# A minibinder interface on an actinomycete amidohydrolase

A loop tryptophan marked the modelled binding site on the target, an amidohydrolase family protein from Actinomycetes. It lay near a cluster of histidines, among loops that met the second and third helices and the C-terminal tail of a 90-residue minibinder. No binding measurements entered this work, and every structure and effect was predicted.

Target sequence: MIIDSHVHVWDLERAPYDWPDASVPQIHRTMAVADLGPTLDAHGIEGVVLVQAADTAADTDNMLDQARRDPRVRGVVGWADLGARPDAFAEQFGALRRKPAIVGLRNLMHVKGSRGWILGDHQVENVAQVARAGLPLDVVTSAHDELSDIVRLRDRVADLRIVLDHLGKPPVGGSAQGRREWRAALADVAADERSVAKLSGLSSSVGPLDAWTPAQIEPFIDDALDVFGPDRLMYGGDWPVVILAGGYERASSAIAEAISSLGEDERAAVLGATAARVYGL

Starting binder: SELEKVKADFLAEYKAAEDAGDEALAQGVANLEFYELQKIADAHEKEKKKYGLSGSSSAKKKDAKIAEIKAIIQPGFQKYYEKHKDKIVH

Structure prediction before any mutation:
């Protein structure tokens, strides 16, 4: 079973979004799983995991409604406010985790305006509640130097299961030194066997000067395979964001080529079995 | 041609948006046309590989045209990435 572990939807009538906005007109419209349906069928993808696109209850409610209506949605990584007082978080998170479609949690920590936001006292206690519930936490960073905050969070919270989105935003198209720094930080995340990562969003890691190529992303996928292994990596399409970077087919084909030398069971892990195990699908 | 349409649309629409002082529209036009150019470039690379055409005069001419148009669009595309790069990460 092939699973896309990282898909966004948004309903511009139901929820406010700081982004997308008018600067990205290709995706600045309501996007639903049904809009991705023909692409999923063309690629033999049987299921998706929806991931929060905004730190609002309305964004998560829309994903839960999509999960109720579309059998292709196999799980929802929702939002509850990790910055809230622990008793308020317990109430919000308790209500959320009673929804059968919820398989994990994420906050947009990288846009909070301060490095180390996730390490605040409320955040650490609230993440501990997530860990005690047995749910994985998706973590999203905008640069690889933020990965040390993820390691510190994990070291402070017992039994935390981390899902690192987009390989922590490697410097695709950048220098050999940048790749070495990123790989070292990635290895620190991978040092705990409970941590896993998503092969996703690599096309959006290219600097503003150039469109990406498969050759530019391949070394980062090779490094991730070496550091995590196929049983701790999962494919993600990052739709509809990937439309801004040449589209779903181009990105998915580049990942398929980069993993083509793996054995059948190893490819099956990356393309579905890892996501099914991690999210309980 | 598809390449001439991309170039013409960018030059007309980007300038109109800038003259109107509409920076969001100007960046949206640059983003759209850079995306369309990339789709054409990908199809061209696939065709060259499929038919072994990389050294042909026709393929080299199309390569040069793609590069020319990319250089025309790239400044507006760069403004978009510089301004919003963290927000794109989802």

Each mutant was made from, and compared with, the incumbent, meaning the best design up to that point. All substitutions were in the binder.

## The tail and the start of helix 2

The first mutant combined H84→D in helix 3 with V89→D in the tail, and its predicted hold on the target was looser. Binder H84 had only grazed target S23, whereas V89 had rested against target H110, S142 and K169, with a backbone hydrogen bond to H110. The mutant could not be placed reliably on the target. Burying a carboxylate in place of valine was plausibly costly, even near a lysine, but neither substitution was tested alone.

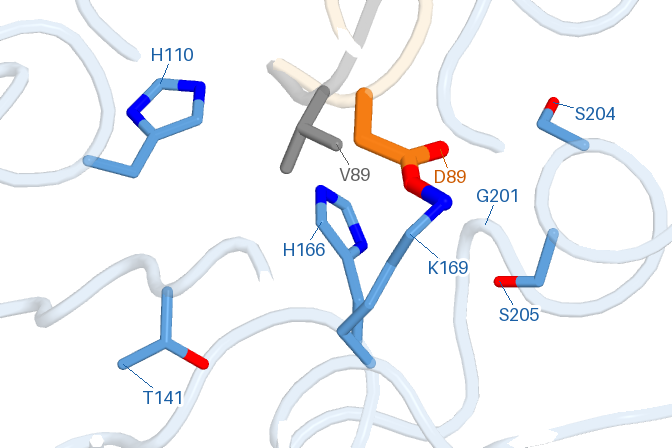
V89→D among target H110, H166 and K169, with the old side chain gray, the new one orange and target residues blue. Here and below, any dashes link polar atoms that lie close in one sampled model; the text goes by what most predictions agree on, which may be fewer bonds.

With A24→I in helix 2, the predicted interaction was greatly reinforced, and this mutant became the incumbent. Alanine had scarcely reached target A22 and S23, while isoleucine sat against both. Binder Q27 also gained contact with target S23, and binder N31 hydrogen-bonded to that serine's backbone, although binder L32 lost its packing against target Q26. The larger nonpolar side chain probably filled a gap and seated the helix against this loop.

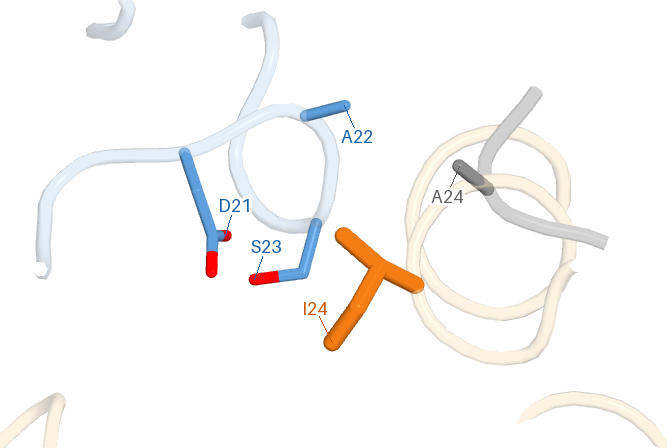
A24→I beside target D21, A22 and S23.

## The helices and the loop around target P208

Overall, the Q74→M mutant was predicted to bind about as well as the incumbent and was not kept. In helix 3, glutamine had lain against target L209 and hydrogen-bonded to D210, whereas methionine contacted target P208. The new nonpolar contact may have roughly offset what was lost.

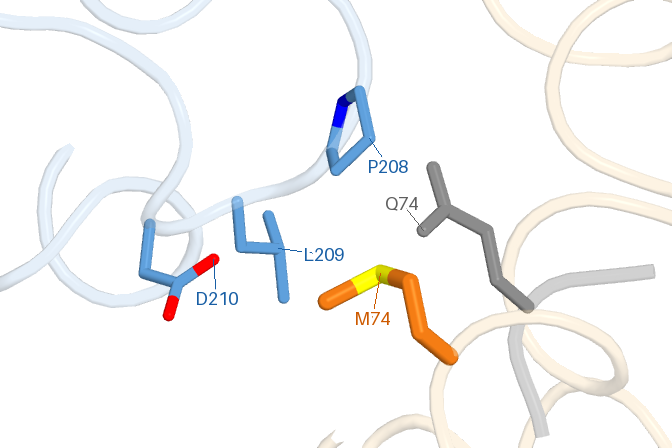
Q74→M near target P208, L209 and D210.

A30→K and N31→D, applied together to helix 2, yielded a far looser predicted binder. Binder A30 had made no persistent contact, while N31 had hydrogen-bonded to the backbone of target S23. No dependable bound arrangement emerged for the mutant. Aspartate lacks the hydrogen-bond donor of asparagine and may have put an unwelcome charge beside that backbone, though the lysine could also have contributed.

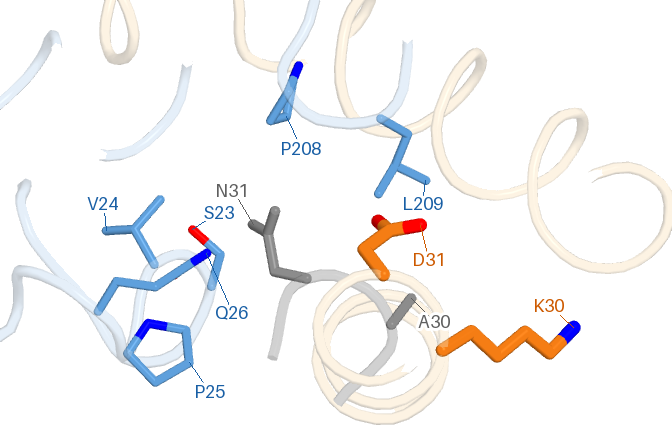
A30→K and N31→D, laid onto the earlier design's pose, near target S23 to Q26, P208 and L209.

The next substitution was Q74→Y, and the modelled hold was neither clearly tighter nor looser. Like methionine, tyrosine exchanged the contacts with target L209 and D210 for packing against P208. Binder Y81 also gained a hydrogen bond to the backbone of target S204. Position 74 thus appeared tolerant of quite different side chains, and the incumbent stood.

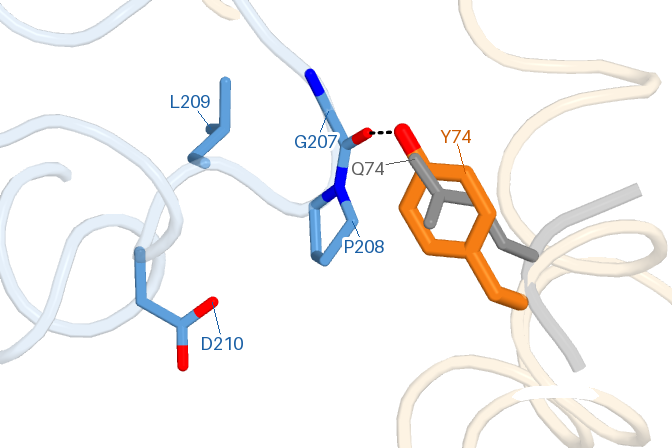
Q74→Y alongside target G207 to D210.

## The end of helix 3 and the middle of helix 2

With L32→S and I88→N, the predicted interaction was undermined. Binder L32 had brushed target P25 and Q26, and serine brushed only P25. At the end of helix 3, asparagine preserved isoleucine's contact with target W19 and added a hydrogen bond to it. Binder N31 gained packing against target P25 and Q26, and binder Y81 bonded to the backbone of target S204. These gains may not have repaid the loss of nonpolar surface at either substituted position.

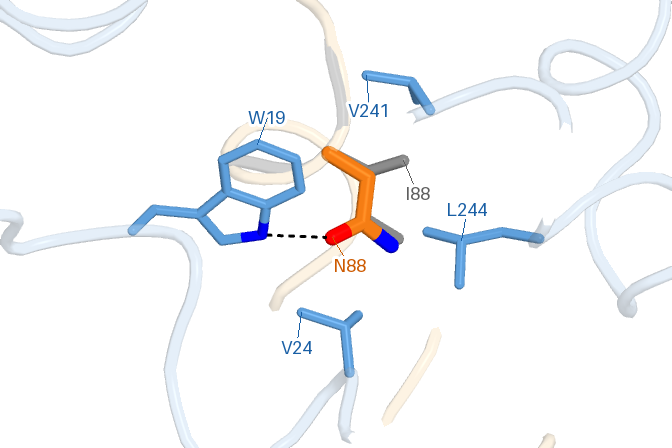
I88→N among target W19, V24, V241 and L244.

All told, the D86→L mutant bound much like the incumbent in the prediction and was set aside. Aspartate, late in helix 3, had leaned on target S142 and made a backbone hydrogen bond to target H110. Leucine only skimmed both. Binder V89 also lost contact with target S142, while the backbone of binder N31 bonded to target Q26. The contacts did not make clear why the losses cost so little.

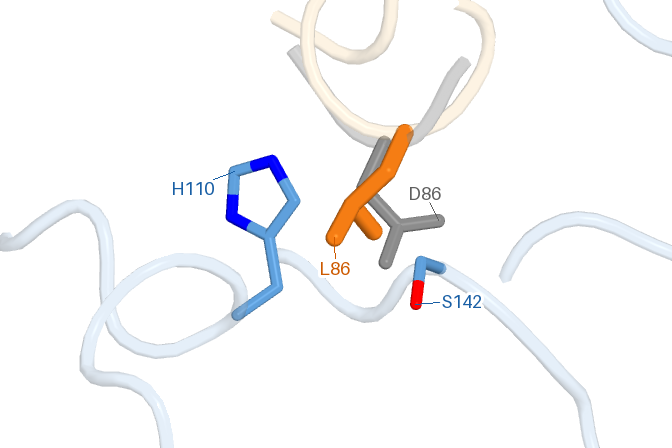
D86→L next to target H110 and S142.

Introducing A30→I and I88→A yielded a looser predicted binder. Position 30 remained without lasting contact. Alanine at 88 gave up the packing against target W19 and made a backbone hydrogen bond to target S204. Binder D86 and V89 lost their backbone bonds to target H110, and binder F77 left target L209, while binder N31, Q38 and Y81 gained contacts. Shortening residue 88 may have unsettled the adjoining tail, although its effect was not isolated.

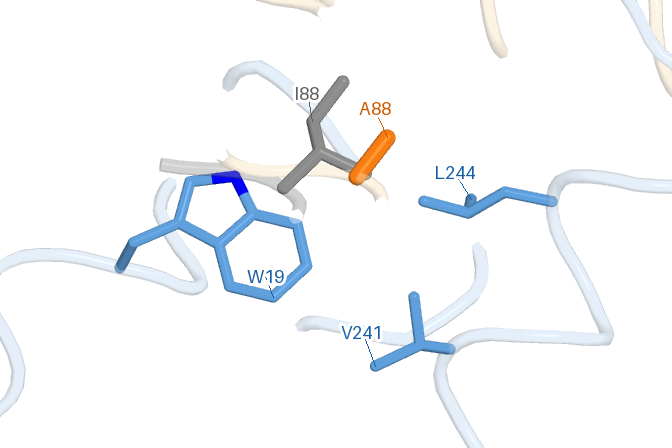
I88→A facing target W19, V241 and L244.

The substitution N31→F left the computed hold on the target looser. Asparagine's hydrogen bond to the backbone of target S23 gave way to ring contacts with target V24, Q26 and L244. Added packing was therefore no guarantee of improvement, and the ring may have been too bulky or too nonpolar for a position beside the loop backbone.

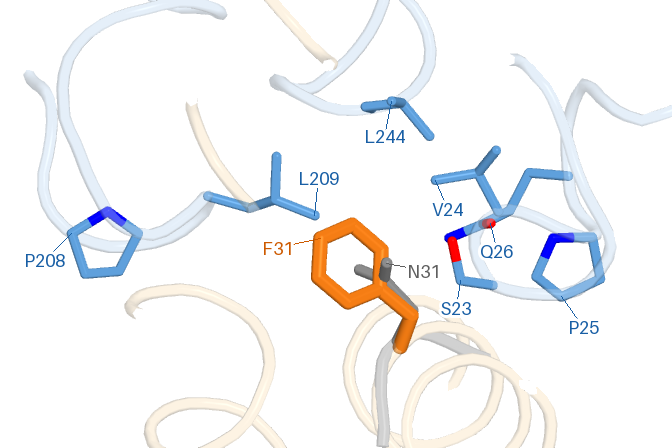
N31→F with target S23 to Q26, L209 and L244.

Owing to Q74→I and I88→F, the modelled interaction was reinforced, and both joined A24→I in a new incumbent. Isoleucine at 74 lost glutamine's contacts with target L209 and D210 and only grazed P208. Phenylalanine at 88 kept the contact with target W19 and extended to V24 and L244. Binder N31 also settled against target P25 and Q26, and binder Y80 against target S23. Since earlier substitutions at 74 had been neutral, fuller occupation of the hydrophobic patch by F88 was the likelier cause, but the pair was never separated.

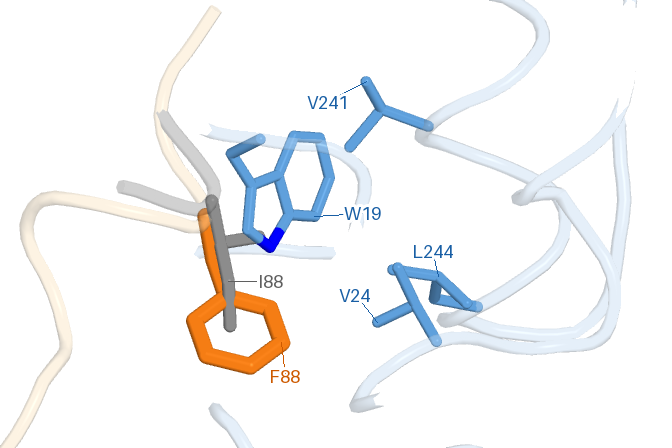
I88→F amid target W19, V24, V241 and L244.

## The face of helix 2 and the histidine cluster

Taken as a whole, the mutant carrying N31→T and F34→R was predicted to bind far more weakly. Binder N31 had hydrogen-bonded to target S23 and Q26 and lain against P25 and Q26, while binder F34 had covered target L209 and D210. The mutant had no reliable placement. Arginine might have paired with target D210, but any such benefit was apparently outweighed, perhaps by loss of the aromatic ring or by threonine's poorer fit in the helix.

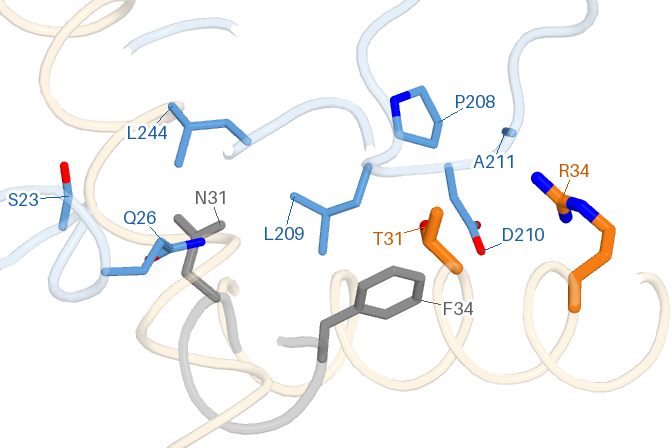
N31→T and F34→R, laid onto the earlier design's pose, near target S23, Q26, L209 and D210.

Y35→Q and H90→W, applied to the incumbent, gave a binder expected to hold more loosely. Tyrosine had rested against target Q26, which glutamine hardly reached. At the C terminus, tryptophan kept histidine's backbone bonds to target H6, H8 and R106 and its packing against H8, W19 and A53. It added a backbone bond to target H166 and contact with V241, and binder K87 formed a salt bridge with target D21. However, binder F88 lost contact with target W19 and V24. The larger terminal ring may have displaced F88, though removal of the tyrosine could also have mattered.

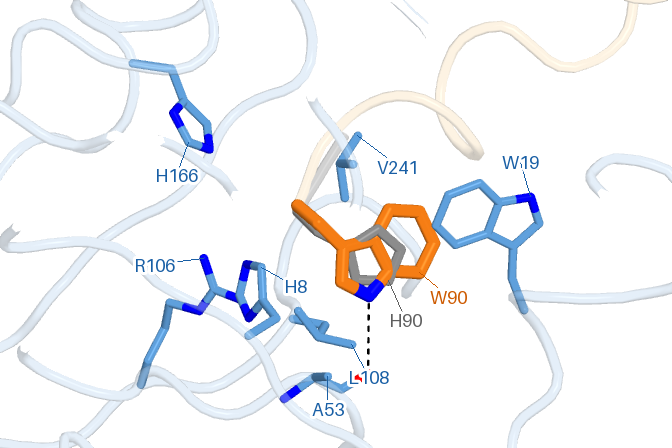
H90→W among target H8, W19, A53, R106, H166 and V241.

## Helix 2 along target S23 to Q26

After N31→S, the predicted hold was essentially unchanged, and asparagine was retained. Serine kept a hydrogen bond to target Q26 but lost the bond to S23 and the packing against P25 and Q26. Set beside the phenylalanine result, this suggested that a small, neutral, polar side chain mattered more here than any particular contact with target S23.

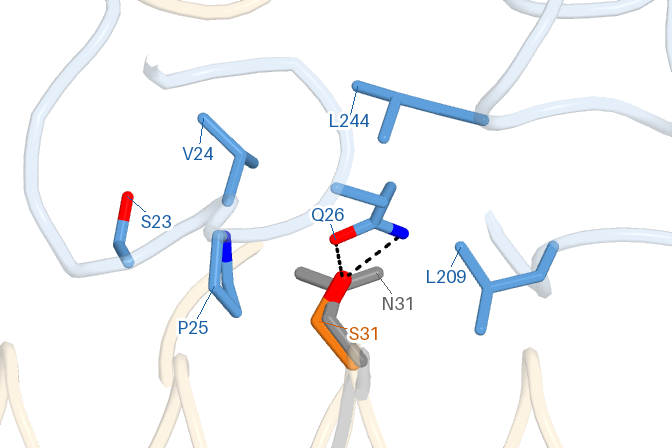
N31→S beside target S23 to Q26, L209 and L244.

Through Q27→L, the computed interaction was reinforced, and the mutant became the incumbent. Both side chains lay against target S23. Binder K87 gained a salt bridge with target D21, while binder N31 lost its packing against target P25 and its hydrogen bond to Q26, and binder Y80 left target S23. These mixed changes did not explain the gain, though leucine may have favored the helix or been easier to shield from water.

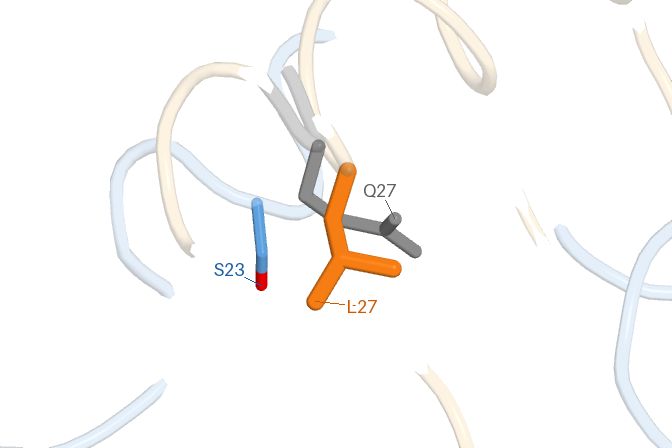
Q27→L against target S23.

On balance, the L32→F mutant was predicted to bind more weakly and was not kept. Leucine had lightly touched target P25 and Q26, whereas phenylalanine pressed against P25. Aromatic rings often pair well with proline, so the contacts offered no clear reason for the decline.

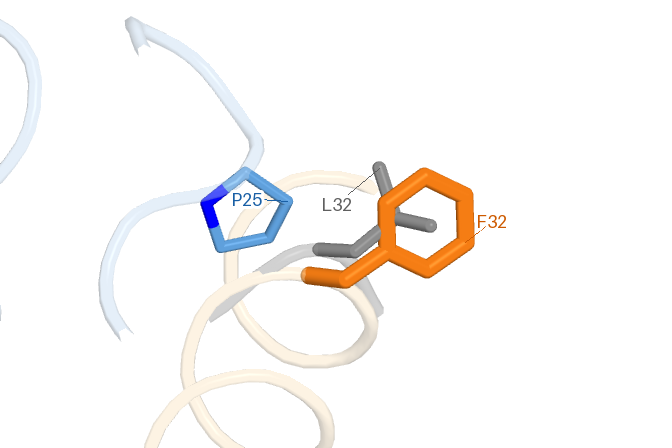
L32→F next to target P25.

## The whole interface

The best design carried A24→I, Q27→L, Q74→I and I88→F. Its interface was modelled with confidence, and its predicted binding was far better than that of the start.

Final binder: SELEKVKADFLAEYKAAEDAGDEILALGVANLEFYELQKIADAHEKEKKKYGLSGSSSAKKKDAKIAEIKAIIIPGFQKYYEKHKDKFVH

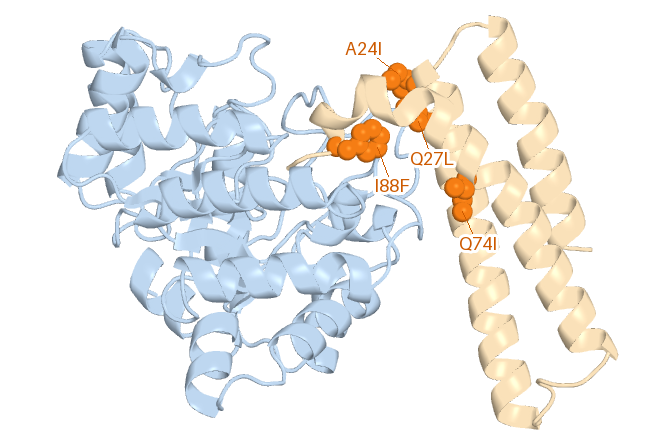
The final complex, with the target pale blue, the binder pale orange and the side chains that differ from the start as orange spheres.

On helix 2, the predictions favored aliphatic side chains facing target A22 and S23, most strongly isoleucine at 24 and also leucine at 27. Binder position 31 suited asparagine or serine, and the aromatic F34 and Y35 remained against target L209 and Q26, respectively. On helix 3, binder F77 and Y81 lay along target G207 to L209, while positions 74 and 86 tolerated the substitutions tried.

Toward the C terminus, the predictions favored a large hydrophobic residue at binder position 88, against target W19, V24 and L244. Binder V89 and H90 followed it, with backbone hydrogen bonds to target H110 and the histidine cluster.

Phenylalanine at binder position 31 or 32 was disfavored. On the less certain evidence of paired substitutions, so were charges at 31, 34 or 89, a small or polar residue at 88, glutamine at 35 and tryptophan at 90.